# Antibody substitutions at the serine face of a Paenibacillus carrier domain

A serine at the start of a helix marks this site on a carrier domain-containing protein from Paenibacillus. The binder is an antibody Fv.

Target sequence: MTNSTDQALFQTVREAVVTVMKRNVELNENTKLSDEGLDSITTVRLLVQLEKKLSIQFREEDLTLDNFVTISSIMAMLGKYGVTA

Starting design: VH: EVQLQESGPSLVKPSQTLSLTCSVTGDLKKIYVLSWIRKFPGNKLEYMGYIEIGGKTSYHPSLKSRISITRDTSKNQYYLQLNSVTTEDTATYYCARLAYDYWGQGTSVTVSS VL: DIVLTQSPATLSVTPGDSVSLSCRASQSVEDALHWYQQKSHESPRLLIKYADLRESGIPSRFSGSGSGTDFTLSINSVETEDFGMYFCQQVYNNAFTFGGGTKLEIK

All structures and binding outcomes described here are computed predictions, and none has been measured. Numbering is sequential along each chain, with H: and L: marking heavy- and light-chain residues; unprefixed residues belong to the target.

From Ser40, the helix continues through hydrophobic Ile41, Val44, Leu47 and Val48 to charged Glu51 and Lys52. Each step modifies the running best, initially the starting design, and is compared with it.

## The two ends of the Ser40 helix

Step 1, H:E52R in CDR-H2, gives a much poorer predicted binder and is discarded. H:Glu52 hydrogen-bonds to the side chain and backbone of Ser40, despite the like charge of nearby Asp39. Arginine might seem a natural partner for that aspartate, but its length may not fit here. The variant cannot be modelled reliably, so the cause remains uncertain.

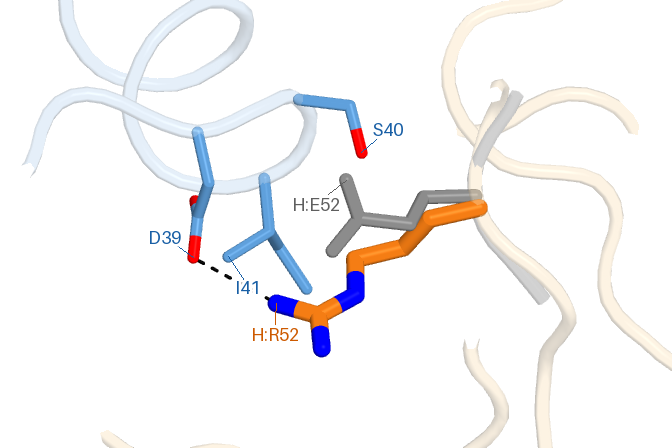
H:E52R near Asp39, Ser40 and Ile41, with the old side chain gray, the new one orange and target residues blue. These views use one predicted model apiece and draw its polar contacts as dashes; the text counts only contacts that most of the models share.

Step 2, H:Y100P/L:E55A in CDR-H3 and CDR-L2, leaves predicted binding about the same and is not retained. The tyrosine lies against Leu47 and Leu63, whereas proline meets Glu60, possibly offsetting the loss. Either residue at L:55 only grazes Gln57.

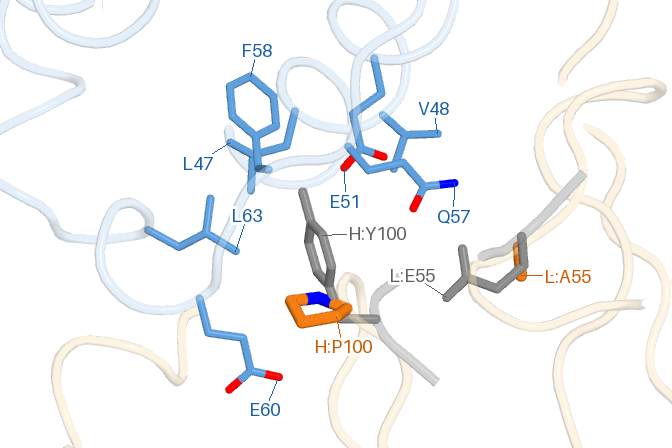
H:Y100P/L:E55A with nearby residues including Leu47, Gln57, Glu60 and Leu63.

Step 3, L:Y50N in CDR-L2, is computed to be favorable and becomes the running best. Asparagine gives up the tyrosine's contact with Gln49 but keeps the Val48 contact and the backbone hydrogen bond to Lys52. No added contact explains the gain, though a compact side chain may sit more easily against the helix.

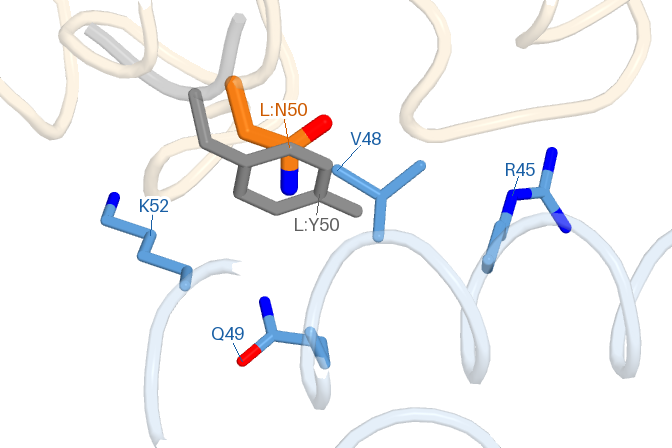
L:Y50N beside Arg45, Val48, Gln49 and Lys52.

Step 4, L:D52Y/L:Y92H in CDR-L2 and CDR-L3, is expected to yield a weaker binder and is dropped. At L:52, a salt bridge to Lys52 gives way to simple packing, and L:Asn50 loses its backbone bond to that lysine. Histidine at L:92 lacks the tyrosine's backbone hydrogen bond to Lys22. Either substitution could contribute.

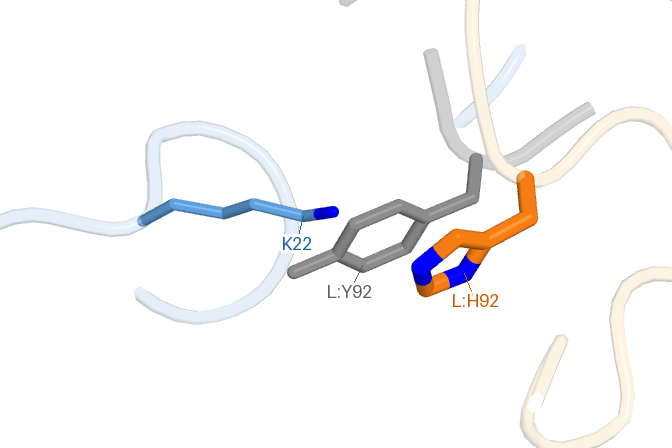
L:Y92H beside Lys22.

## The patch between Val44 and Leu65

Step 5, H:Y32L/L:V91S in CDR-H1 and CDR-L3, produces a better predicted binder, and both substitutions are carried forward. Where tyrosine merely brushed Ser40, leucine nestles among Thr43, Val44, Thr64 and Leu65, whose nonpolar surfaces suit a branched aliphatic chain. The loop appears to rearrange: H:Ile31 releases Thr43 and Leu63, and H:Lys29 gains a salt bridge to Asp66. H:Glu52 also reaches Ile41, while L:91 keeps its backbone bond to Arg45. Leucine is the likelier contributor, although this pair does not isolate it.

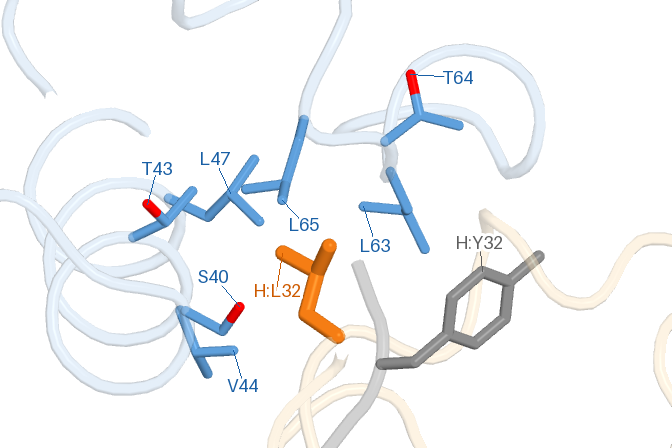
H:Y32L with surrounding residues including Ser40, Thr43, Val44, Thr64 and Leu65.

Step 6, H:E52G/H:L98Y in CDR-H2 and CDR-H3, is computed to be roughly neutral and is not kept. Glycine forfeits the glutamate's hydrogen bonds but removes the negative charge beside Asp39, and the backbones of H:Leu32 and H:Ile53 now bond to Ser40. Tyrosine at H:98 adds Ile41 to the existing Val44 contact. Gains and losses may cancel.

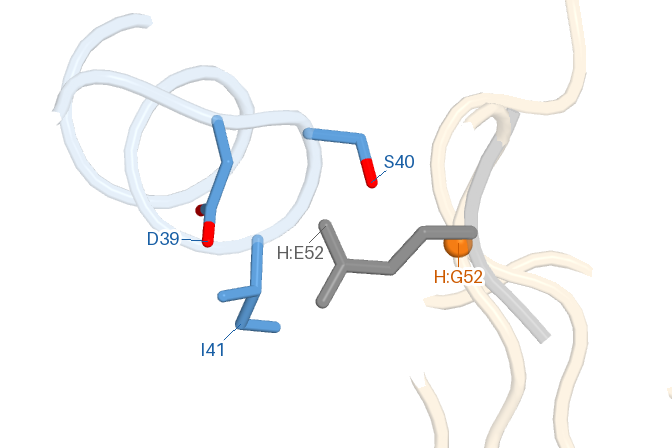
H:E52G beside Asp39, Ser40 and Ile41.

With step 7, H:L32Q, the design is expected to be a much weaker binder and is set aside. Glutamine leaves the patch and only skims Ser40. H:Ile31 returns to its earlier contacts, and the Asp66 salt bridge disappears. Because leucine and glutamine are similar in size, this single substitution suggests that the patch needs nonpolar character.

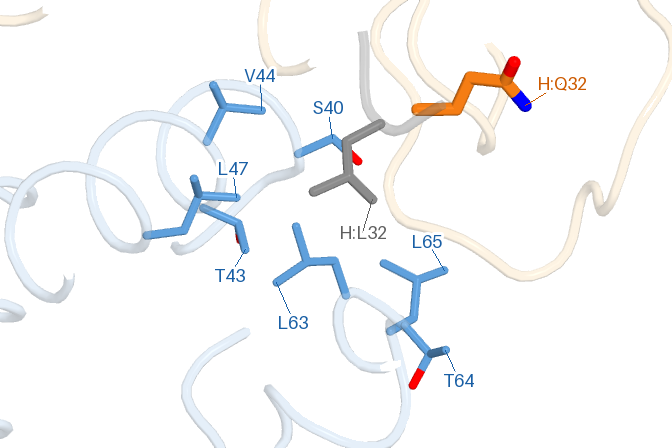
H:L32Q near Ser40, Thr43, Val44, Thr64 and Leu65.

## Around Glu51 and Lys52

Step 8, H:Y100F/L:N50R, is computed to be strongly unfavorable and is rejected. In the running best, H:Tyr100 rests against Leu47, Val48 and Leu63 and hydrogen-bonds to Glu51. Phenylalanine, lacking the hydroxyl, holds no lasting contact, and H:Leu98 loses Val44. Arginine at L:50 adds a hydrogen bond to Gln49 but brings bulk and positive charge against Lys52. Their separate effects are unresolved.

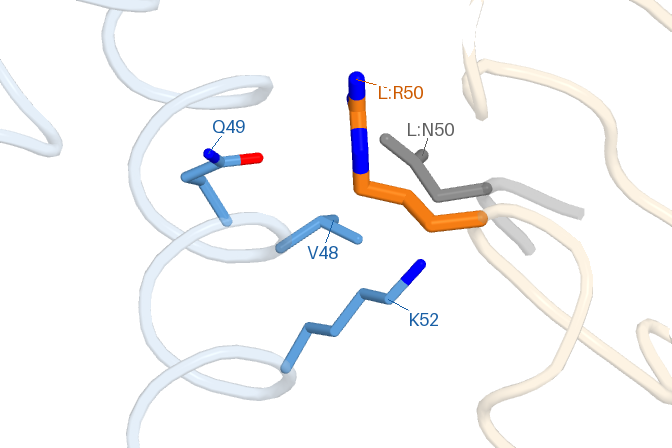
L:N50R beside Val48, Gln49 and Lys52.

Step 9, H:Y100F/L:E30T, gives a poorer predicted binder and is also discarded. Neither residue at L:30, in CDR-L1, engages the target consistently. Phenylalanine again disengages, while H:Lys29 loses Asp66 and H:Lys30 loses Glu61 and Thr64. The hydroxyl may anchor the ring in this pose, although the paired proline substitution in step 2 suggests that tyrosine is not essential in every background.

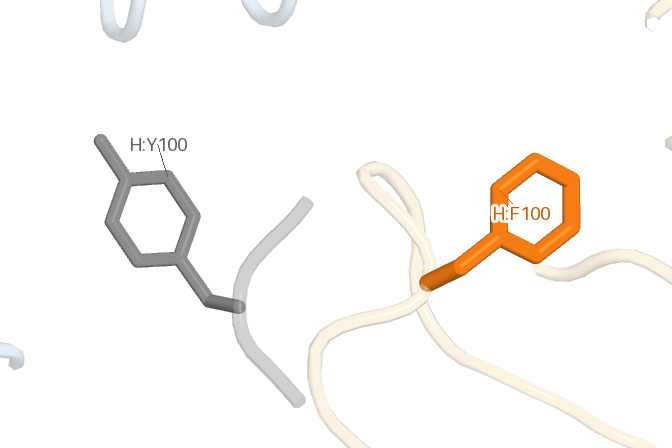
H:Y100F, with the old binder overlaid on the new pose and no target residue near enough to draw.

Step 10, L:D52Y alone, is computed to be unfavorable, so aspartate stays. The Lys52 salt bridge is replaced by a glancing contact, and the distant H:Lys29 and H:Lys30 lose contacts too, suggesting that the ring shifts the whole Fv. This substitution could account for the result of step 4 without any effect from the histidine.

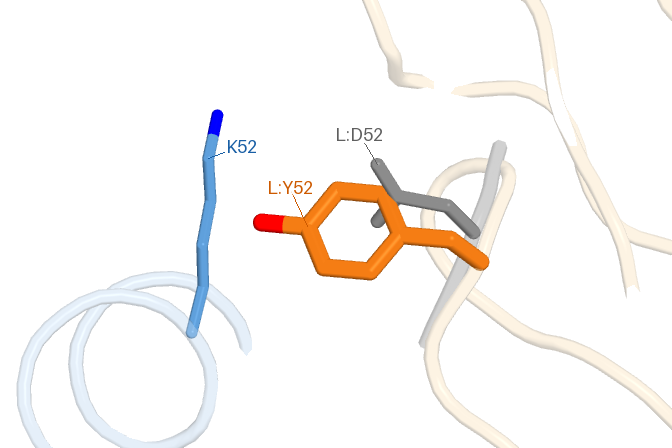
L:D52Y beside Lys52.

## Heavy-chain loops around Ser40

Step 11, H:L32T/H:I53F in CDR-H1 and CDR-H2, makes a far poorer predicted binder and is not adopted. Threonine, shorter and more polar than leucine, retains only Leu65 from the patch. Phenylalanine touches Leu65, as isoleucine did, and H:Glu52 loses its bond to the Ile41 backbone. An underfilled patch would agree with step 7, but the added ring may share the blame.

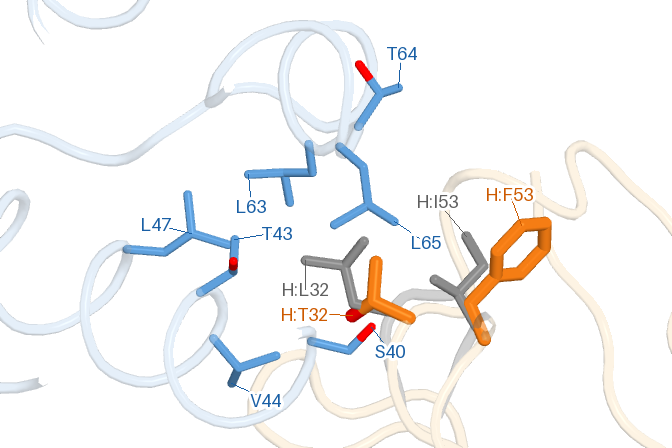
H:L32T/H:I53F near Ser40, Thr43, Val44, Thr64 and Leu65.

Step 12, H:V33W in CDR-H1, is expected to weaken binding greatly and is dropped. Valine fits against Ser40 and Ile41, whereas tryptophan contacts Ser40 and Val44. The neighboring H:Leu32 loses Thr43 and Val44, so the large indole probably displaces it. A new hydrogen bond from H:Tyr102 to Glu60 does not compensate.

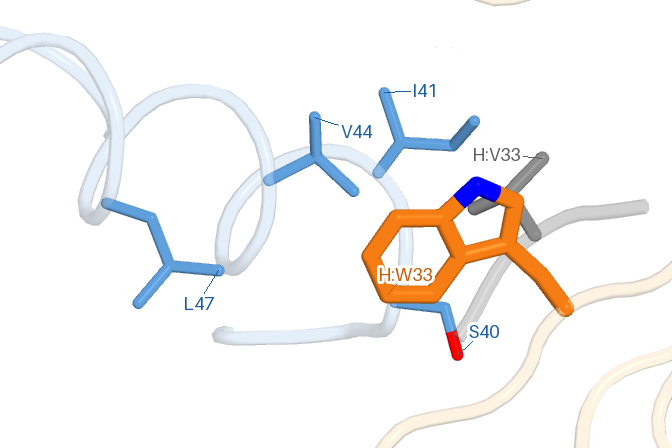
H:V33W beside Ser40, Ile41, Val44 and Leu47.

Step 13, H:G54T/L:D52R in CDR-H2 and CDR-L2, is computed to be unfavorable and is not retained. Threonine makes only marginal contact with Ser40, where glycine had no steady partner. Arginine replaces the Lys52 salt bridge with like charges in close proximity, and CDR-H1 loses contacts with Thr43, Thr64 and Asp66. Repulsion is a plausible cause, though it is not tested alone.

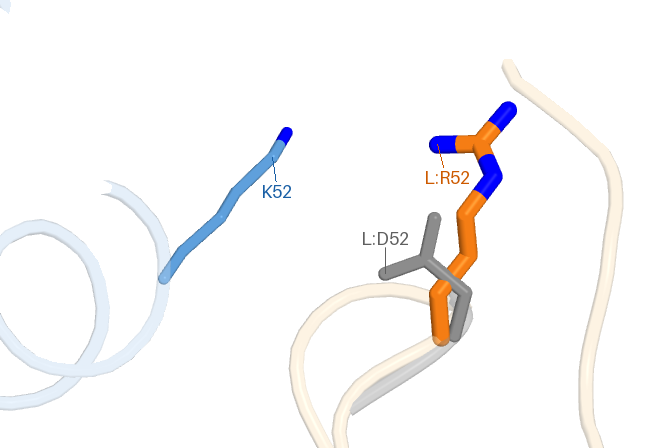
L:D52R beside Lys52.

Step 14, H:E52Q/L:E55A, is expected to give a stronger binder and becomes the running best. Glutamine keeps the glutamate's shape and its bonds to the Ser40 and Ile41 backbone, while its neutral amide also hydrogen-bonds to the Asp39 and Ser40 side chains. The backbones of H:Leu32 and H:Ile53 gain bonds to Ser40, although H:Lys56 loses its Asp39 salt bridge. L:55 remains at the fringe of Gln57, so the contacts point to glutamine without proving its role.

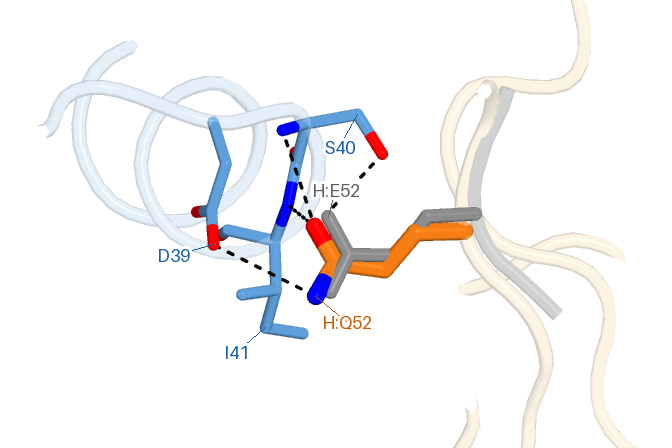
H:E52Q beside Asp39, Ser40 and Ile41.

## The light chain opposite Lys22 and Lys52

Step 15, L:Y92S in CDR-L3, gives an essentially equivalent predicted binder, and tyrosine is kept. The hydrogen bond to Lys22 comes from the binder's backbone and survives the substitution, suggesting that the ring contributes little.

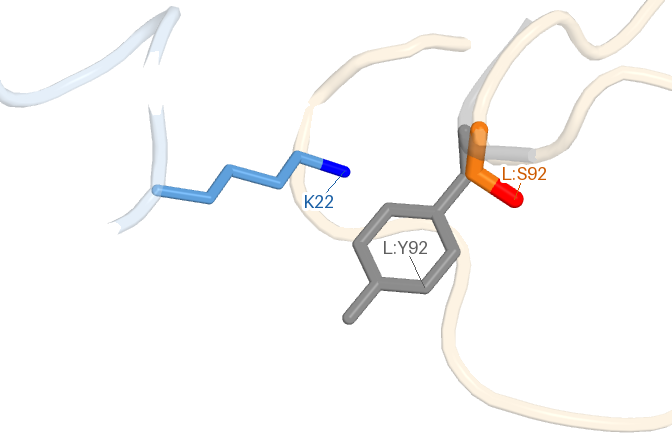
L:Y92S beside Lys22.

Step 16, L:D52S, makes little difference to predicted binding and is not carried forward. Serine loses the salt bridge and scarcely reaches Lys52, which still has L:Asp31 as a partner. The penalties seen with tyrosine and arginine therefore probably reflect bulk or positive charge more than the missing bridge.

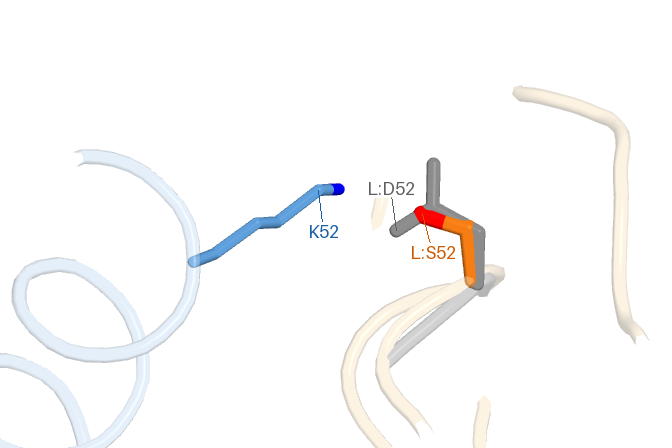
L:D52S beside Lys52.

Step 17, L:D31R in CDR-L1, results in a poorer predicted binder and is rejected. Aspartate hydrogen-bonds to Gln49 and forms a salt bridge with Lys52. Arginine does neither and sets a positive charge beside the lysine. L:Asn50 also loses its bond to Lys52 and L:Leu53 its contact with Glu51, consistent with repulsion loosening this edge.

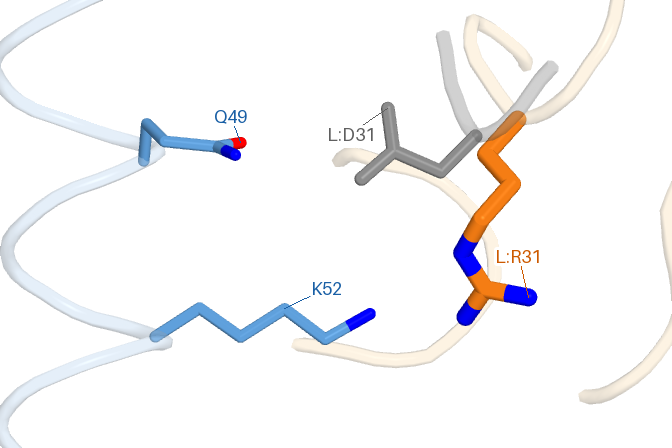
L:D31R beside Gln49 and Lys52.

## The complete interface

The overall best is the design from step 14, carrying H:Y32L/H:E52Q/L:Y50N/L:V91S/L:E55A. It is a much better predicted binder than the starting design, and its interface is modelled with confidence.

Final design: VH: EVQLQESGPSLVKPSQTLSLTCSVTGDLKKILVLSWIRKFPGNKLEYMGYIQIGGKTSYHPSLKSRISITRDTSKNQYYLQLNSVTTEDTATYYCARLAYDYWGQGTSVTVSS VL: DIVLTQSPATLSVTPGDSVSLSCRASQSVEDALHWYQQKSHESPRLLIKNADLRASGIPSRFSGSGSGTDFTLSINSVETEDFGMYFCQQSYNNAFTFGGGTKLEIK

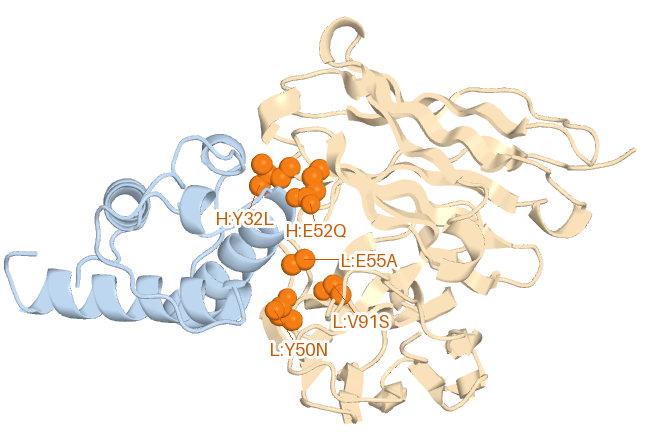
The final complex, with the target pale blue, the binder pale orange and side chains that differ from the start as orange spheres.

## What the target wants from a binder

On the heavy chain, the predictions favor leucine at H:32 to fill the patch formed by Thr43, Val44, Thr64 and Leu65, with a small residue such as valine beside it at H:33. Around Asp39 and Ser40, they favor a neutral hydrogen-bonding side chain, glutamine at H:52, though that evidence comes from a paired substitution. Tyrosine at H:100 appears preferable to phenylalanine, covering Leu47, Val48 and Leu63 while bonding to Glu51.

On the light chain, they favor compact asparagine at L:50, aspartate at L:31 facing Lys52, and a small residue, acidic or neutral, at L:52. L:91 and L:92 reach Arg45 and Lys22 through their backbones and appear to accept serine.

The predictions disfavor polar residues at H:32, tryptophan at H:33, arginine at H:52, an aromatic ring at L:52 and added positive charge near Lys52.